This site on a pyridoxamine 5'-phosphate oxidase N-terminal domain-containing protein mixes charged side chains with aromatic rings and exposed backbone. Covering such a surface displaces water, so a binder has to compensate the polar groups it buries while fitting the nonpolar ones beside them.

Target sequence: MASIPTEFQDLFEKQTFAHVATLLPNGAPHVTPVWIDYDADAERLLVNTERDRRKEKNVRNDPRVAVSMTDPDNPYRMLSVTGEVDDLTTDGAREHIDDLAHRYMGEDEYPNPIETERVIISISPERVSHFEA

Starting nanobody (VHH): DVQLVESGGGLVQPGGSLRLSCAASGFTSSIDAMGWFRQAPGKEREFIGAIQIDVAYTWYAYSEKGRFTISRDNSKNTLYLQMNSLRPEDTAVYYCAAKNDEDITSYEYDYWGQGTLVTVSS

This is the structural model for those sequences.
């Protein structure tokens, strides 16, 4: 298990878009932009999605993931993580997406309709790469 | 099924502005992205830009930088295209489209509106 370096944890306090790669049932890659969070106590990346979205179904089938992000203030500063999903929970997921909506959009609550349930995908890092030019 | 209905097209003078709307209805929870396309007479349909709905991530065709802005009203499932500094070359039928994240065998947009005509006359 790897840790995110302290000097790169600021990426999780600002409007950093990440791209999460998951595996389709046929093994092909699937990549989408996401809001990204880090639980420093648990040492887990967090992605919030809705139940039955493609990325959520993919990780139920195969937990292997990769995440890439660049600093919105410096495009040559980047962090990449490979790892596995080790938890999927709805506990606190609504509050979590509201917190992310505040960070990324300045909204008190997540503004999109929720038709099923929000889900927190917890990712255990195995390899961490970082670069700053 | 998802249904898309565009509105807001019309006649506008060069240099003017116009805001198009696209109302989405039906089973919209499976929609990954919504986008705008246009087709001028005798030309191929061209991509303008899109928004990934879940995180409001937008991207645009390179040629449309700076004049057009995509936004969405989350409470109404409505996509907007704000068009500024309009030129006669922008005259086209404008289409709203949506991409279903459940159709992993297709990378093209799955649902299309009927289109709304924008005419920019000099």
């Amino acid at each position: 298990m790897a840790s995110i370096p302290t000097e790169f944890q600021d990426l999780f306090e600002k409007q950093t878009f990440a791209h999460v790669a998951t595996l389709l049932p046929n093994g092909a890659p699937h990549v989408t932009p996401v809001w990204i969070d880090y639980d420093a106590d648990a040492e887990r990346l967090l992605v919030n999605t809705e139940r039955d979205r493609r990325k959520e179904k993919n990780v139920r089938n195969d937990p292997r993931v990769a995440v890439s992000m660049t600093d919105p203030d410096n495009p040559y500063r980047m962090l990449s993580v490979t790892g596995e999903v080790d938890d999927l929970t709805t506990d606190g997921a609504r509050e979590h997406i509201d917190d992310l909506a505040h960070r990324y959009m300045g909204e008190d609550e997540y503004p999109n309709p929720i038709e099923t349930e929000r889900v927190i995908i917890s990712i255990s890092p195995e390899r961490v790469s970082h670069f700053e030019a | 099924d998802v249904q898309l209905v565009e509105s807001g097209g019309g006649l506008v003078q060069p240099g003017g502005s116009l805001r198009l709307s696209c109302a989405a209805s039906g089973f919209t929870s499976s929609i990954d992205a919504m986008g705008w396309f246009r087709q001028a007479p005798g030309k191929e349909r061209e991509f303008i830009g899109a928004i990934q709905i879940d995180v409001a991530y937008t991207w645009y065709a390179y040629s449309e930088k700076g004049r057009f802005t995509i936004s969405r009203d989350n409470s109404k499932n409505t996509l907007y295209l704000q068009m500024n500094s309009l030129r006669p070359e922008d005259t086209a039928v404008y289409y709203c489209a949506a991409k279903n994240d459940e159709d992993i065998t297709s990378y093209e947009y799955d649902y299309w509106g009927q289109g709304t005509l924008v005419t920019v006359s000099s």

Every structure and outcome here comes from computation rather than from measurement. Residues are numbered sequentially along each chain, not by an antibody scheme.

In the starting model, the binder's CDR2 loop runs across target Phe17, Pro33 and Trp35 and reaches Arg53, Tyr110 and Arg118, with further contacts coming from CDR1, CDR3 and the framework. Each design is made from the running best and compared with it.

## Design 1: D54E

With D54E, in CDR2, predicted binding is much stronger. Binder Asp54 already forms salt bridges with target Arg53 and Arg118. Glutamate keeps these, adds a salt bridge to Lys55, and hydrogen bonds to Thr49 and the Glu50 backbone, while giving up a side-chain hydrogen bond to Tyr110. The charge is unchanged, so the extra methylene probably helps by carrying the carboxylate further into this basic cluster. This becomes the running best.

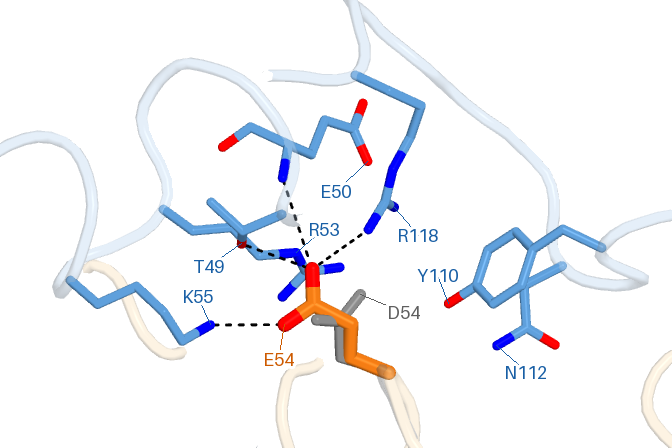
D54E, with the old side chain gray, the new one orange and target residues, including Thr49, Arg53, Lys55 and Arg118, blue. Here and below, any dashes link polar atoms that lie close in one sampled model; only those that persist from model to model count as bonds in the text.

## Design 2: Q52V+T105Y

Q52V+T105Y is predicted to bind better. In CDR2, Val52 loses the glutamine's hydrogen bonds to target Thr32 and the Pro33 backbone but still rests against Pro33, whose ring may suit a nonpolar neighbour. Position 105, in CDR3, makes no lasting target contact before or after, while binder Glu102 gains a salt bridge to target Arg53. The benefit cannot be assigned to either mutation, and both are carried forward.

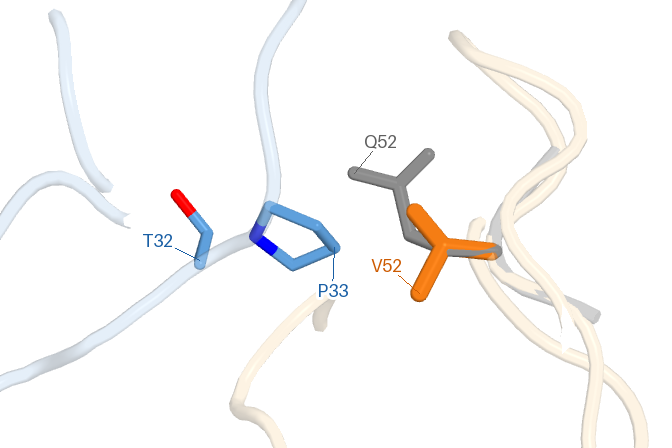
Q52V beside target Thr32 and Pro33.

## Design 3: D103H+I104V

Computed binding goes down with D103H+I104V. Both CDR3 residues originally only graze the target. Now His103 lies against target His30, and Val104 meets Pro33 and forms a main-chain hydrogen bond with Val31, though binder Glu102 loses its packing against target Arg53. These mostly added contacts do not explain the decline, and the pair is dropped.

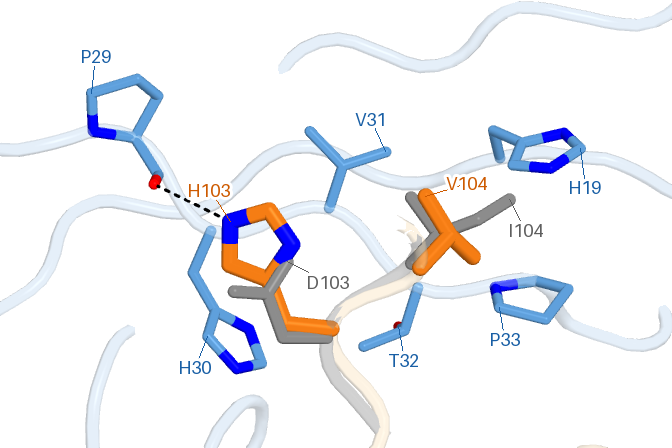
D103H+I104V with target His19 and the stretch from Pro29 to Pro33.

## Design 4: Y57I

Y57I, in CDR2, is predicted to destabilize the complex greatly. Binder Tyr57 spans target Phe17, His19 and Pro33, whereas isoleucine reaches only Phe17. The binder shifts, and its Val55 loses a backbone hydrogen bond to target Trp35. A broad, flat ring apparently seats the loop in a way that a shorter, branched side chain cannot. Tyr57 stays.

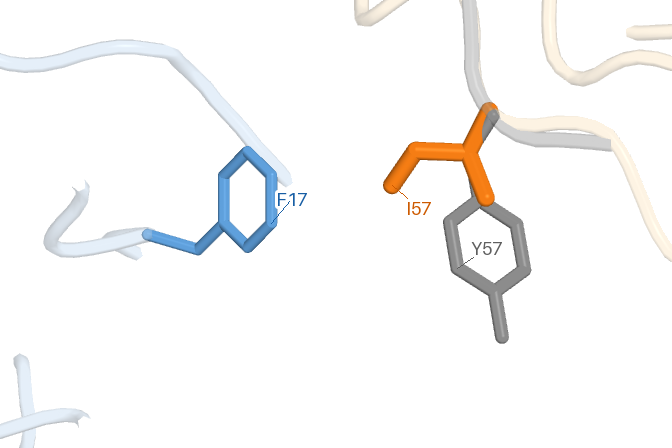
Y57I near target Phe17, with the old binder laid onto the new pose.

## Design 5: I53L

I53L leaves predicted binding about the same. This CDR2 residue hydrogen bonds to target Asn112 through its backbone, which leucine does equally well, so the branching of the side chain seems to matter little. Binder Arg72, in the framework, also picks up a hydrogen bond to Asn112, without evident benefit. The running best keeps Ile53.

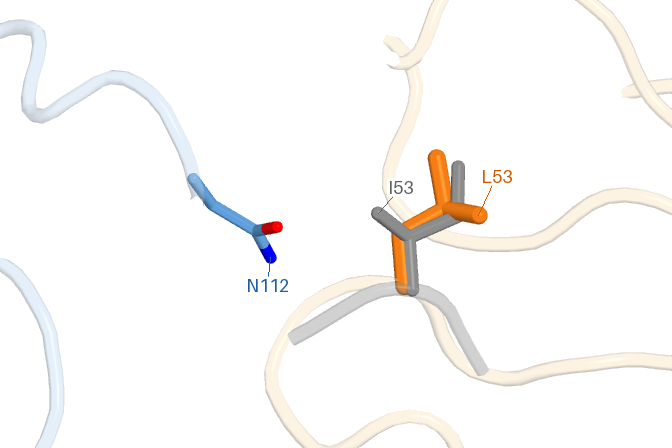
I53L next to target Asn112.

## Design 6: I53Y

The I53Y design is predicted to bind worse. The backbone bond to target Asn112 survives, but binder Ser29, in CDR1, loses contact with target Glu115. Since leucine is tolerated here, the bulkier ring may disturb the neighbouring loop, although the contacts at position 53 itself show no cause. The mutation is not kept.

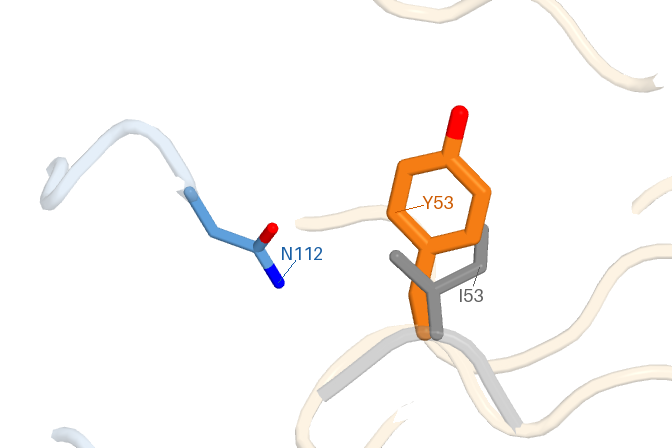
I53Y next to target Asn112.

## Design 7: E54Y

Computed binding goes down sharply with E54Y. Tyrosine lies against target Arg53 and Asn112 and retains the backbone bond to Tyr110, but the salt bridges to Arg53, Lys55 and Arg118 vanish, as does the hydrogen bond to Thr49. Binder Asp32 also loses its salt bridge to target Arg53. A neutral ring seems a poor substitute for a carboxylate amid so much positive charge, and Glu54 stays.

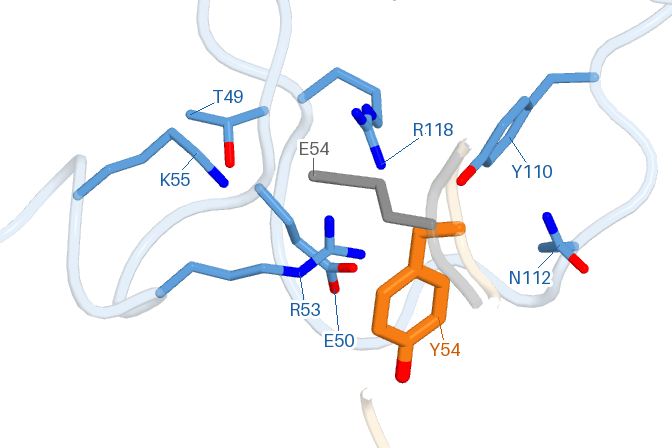
E54Y among target Thr49, Arg53, Lys55, Asn112 and Arg118.

## Design 8: S29Y+E54D

Predicted binding is much weaker for S29Y+E54D. Binder Tyr29 makes new contacts with target Asp52 and Thr116 and backbone hydrogen bonds to Arg53 and Glu115. Binder Asp54 still pairs with target Arg118 but no longer reaches Thr49, Arg53 or Lys55. Given design 1, the shorter acid is the likely cause, while the effect of Tyr29 alone is unknown. Neither is retained.

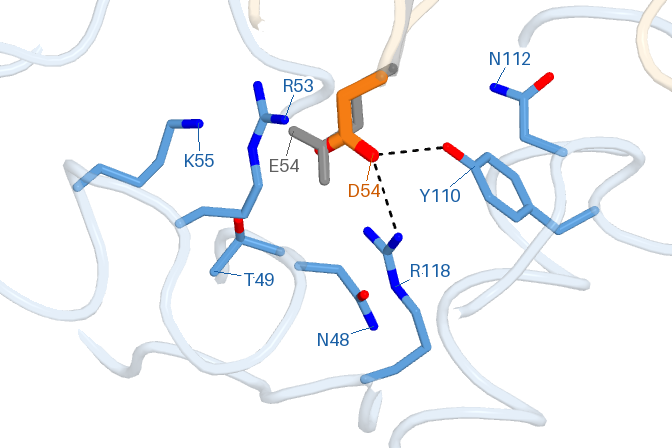
E54D with target Thr49, Arg53, Lys55, Tyr110 and Arg118.

## Design 9: I53V+E54R

I53V+E54R is predicted to bind far worse. The binder cannot be placed reliably, so there are no new contacts to read. Arginine would bring positive charge to where binder Glu54 pairs with target Arg53, Lys55 and Arg118, making repulsion plausible, though a contribution from I53V cannot be excluded. The running best is unchanged.

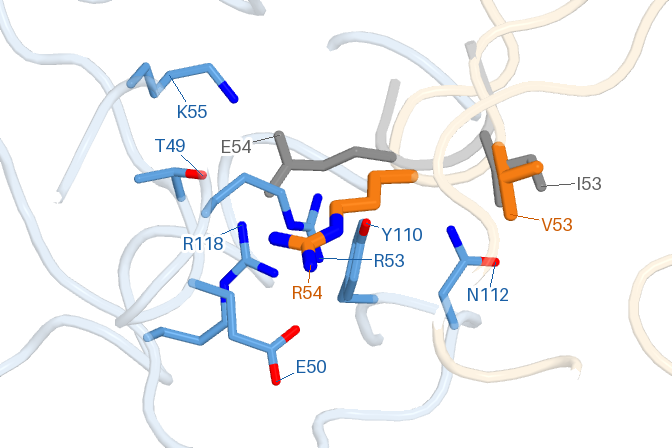
I53V+E54R laid onto the earlier design's pose, near target Arg53, Lys55, Asn112 and Arg118.

## Design 10: Y57D+E102L

Y57D+E102L is predicted to destabilize the complex severely, and no dependable arrangement of the chains emerges. Y57D puts a small charged group in place of the ring covering target Phe17, His19 and Pro33. E102L removes the CDR3 acid that pairs with target Arg53 and Lys55. Either mismatch could be responsible, and both mutations are discarded.

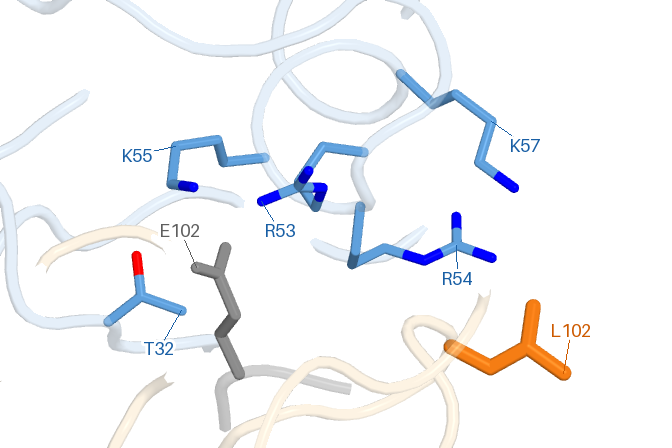
E102L laid onto the earlier design's pose, near target Thr32, Arg53 and Lys55.

## Design 11: V55F+Y57K

With V55F+Y57K, computed binding falls steeply, and the binder's position becomes uncertain. In the running best, Val55 of CDR2 nestles against target Phe17, Pro33, Val34 and Trp35. Phenylalanine adds bulk there, while lysine replaces the ring at 57 with a flexible, charged chain. Design 4 suggests that losing this ring could be enough, so Phe55 cannot be judged separately. Neither mutation is kept.

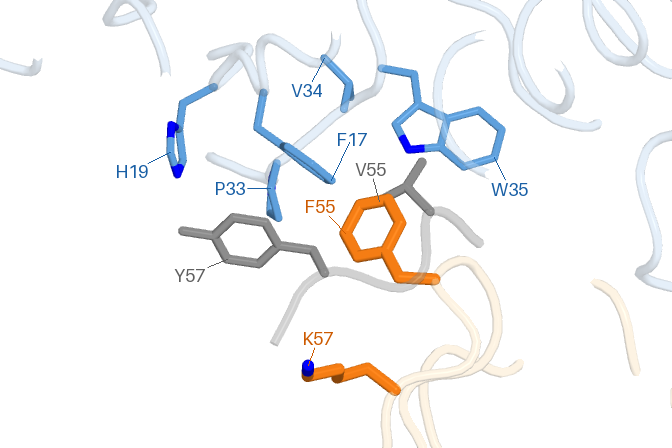
V55F+Y57K with target Phe17, His19, Pro33, Val34 and Trp35.

## Design 12: V55M+D101Q

Predicted binding is far weaker with V55M+D101Q. Methionine replaces the compact valine beside target Val34 and Trp35, and glutamine removes the charge from binder Asp101, a CDR3 residue that touches and hydrogen bonds to target His30. The modelled complex is too uncertain to show which change matters, and the running best stands.

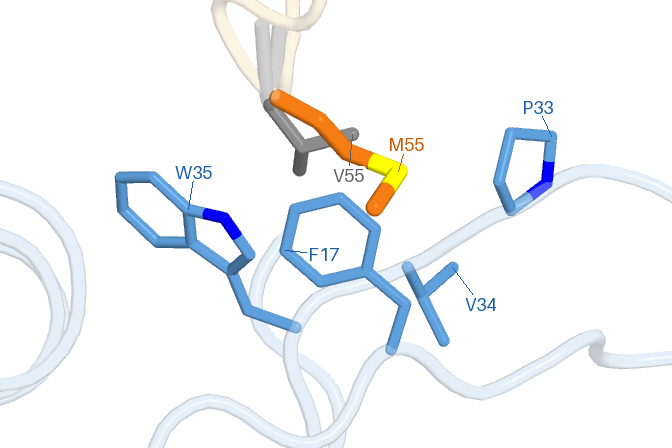
V55M with target Phe17, Pro33, Val34 and Trp35.

## Design 13: V55Y+D103E

V55Y+D103E is predicted to stabilize the complex. Binder Tyr55 gives up target Phe17 but keeps Pro33, Val34 and Trp35, extends to Lys55, and hydrogen bonds to the Asn48 backbone. Binder Glu103 only brushes the target, as the aspartate does, and Glu102 loses its salt bridge to target Arg53. The contacts point to tyrosine's long, polar-tipped ring as the likelier contributor, but no design isolates it. Both mutations enter the running best.

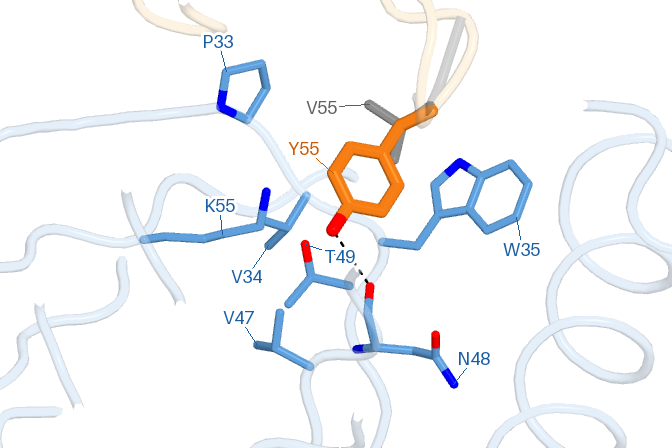
V55Y with target Pro33, Val34, Trp35, Asn48 and Lys55.

## Design 14: E54L+Y57V

The E54L+Y57V design is predicted to bind much worse and yields no trustworthy placement. Leucine cannot form the glutamate's salt bridges to target Arg53, Lys55 and Arg118, and valine is probably too small to span Phe17, His19 and Pro33. Both readings agree with the earlier single mutations at these positions. The pair is dropped.

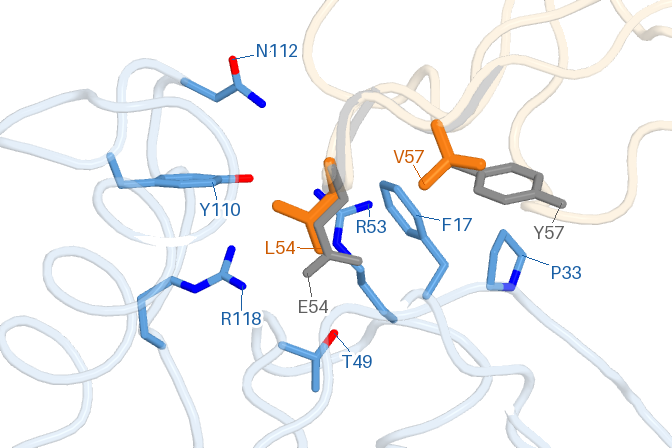
E54L+Y57V laid onto the earlier design's pose, with target Phe17, Pro33, Arg53 and Arg118.

## Design 15: Y55T+Y105D

Computed binding goes down a long way with Y55T+Y105D. Binder Thr55 holds on to target Val34 and Trp35 but loses Pro33, Lys55 and the bond to Asn48. In CDR3, Tyr105 skims target Pro29, His30 and Val31, whereas Asp105 has no persistent contact. The shorter reach at 55 is a plausible cause, though the new charge at 105 may also cost something. Both tyrosines stay.

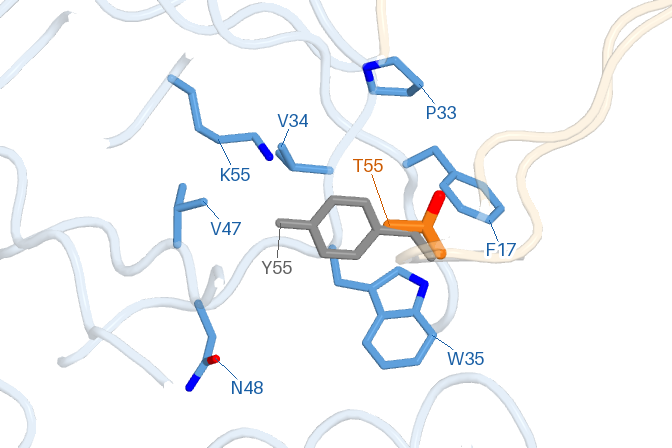
Y55T with target Pro33, Val34, Trp35, Asn48 and Lys55.

## Design 16: Y55V+Y57F

For Y55V+Y57F, predicted binding is weaker. Binder Val55 regains target Phe17 but loses Pro33, Lys55 and the Asn48 hydrogen bond. Binder Phe57 still covers target Phe17 and Pro33 but no longer touches His19. The retained ring may explain why the decline is milder than with Y57I, although the value of its hydroxyl cannot be separated from the change at 55. Neither mutation is adopted.

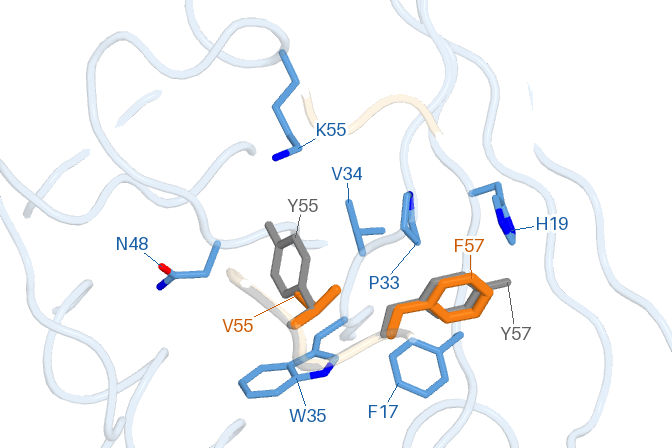
Y55V+Y57F with target Phe17, His19, Pro33, Asn48 and Lys55.

## What the predictions favor

The overall best is design 13, which carries Q52V+D54E+V55Y+D103E+T105Y. Its interface is modelled with confidence, and it is predicted to bind far better than the start.

Final sequence: DVQLVESGGGLVQPGGSLRLSCAASGFTSSIDAMGWFRQAPGKEREFIGAIVIEYAYTWYAYSEKGRFTISRDNSKNTLYLQMNSLRPEDTAVYYCAAKNDEEIYSYEYDYWGQGTLVTVSS

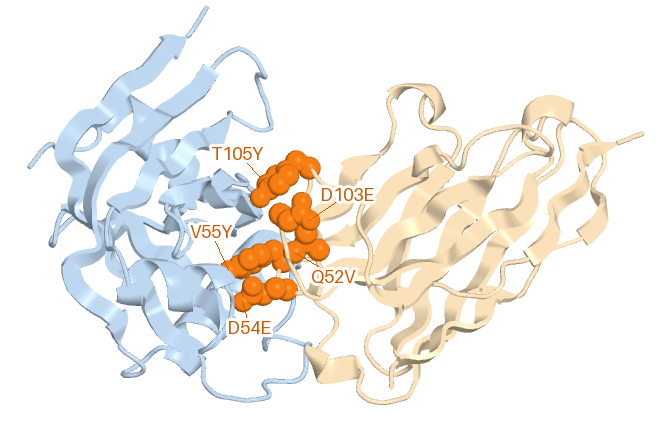
The whole final complex, with the target pale blue, the binder pale orange and the side chains that differ from the start as orange spheres.

The predictions favor an interface carried by binder positions 54, 55 and 57 in CDR2. Position 54 calls for both negative charge and length, with glutamate reaching target Thr49, Arg53, Lys55 and Arg118. Position 57 calls for an aromatic ring, with tyrosine covering target Phe17, His19 and Pro33. At 55, tyrosine lying along target Trp35 and bonding to the Asn48 backbone appears preferable, though that evidence comes from paired mutations.

Around this core, the favored binder has valine at 52, isoleucine or leucine at 53, and acids at 32, 101 and 102 facing target Arg53, His30 and Lys55 respectively. Of these supporting positions, only 53 is varied alone.

The predictions argue against shortening, neutralizing or reversing the acid at binder position 54, removing the ring at 57, or placing tyrosine at 53. Extra contacts from CDR1 or CDR3 do not by themselves ensure stronger predicted binding.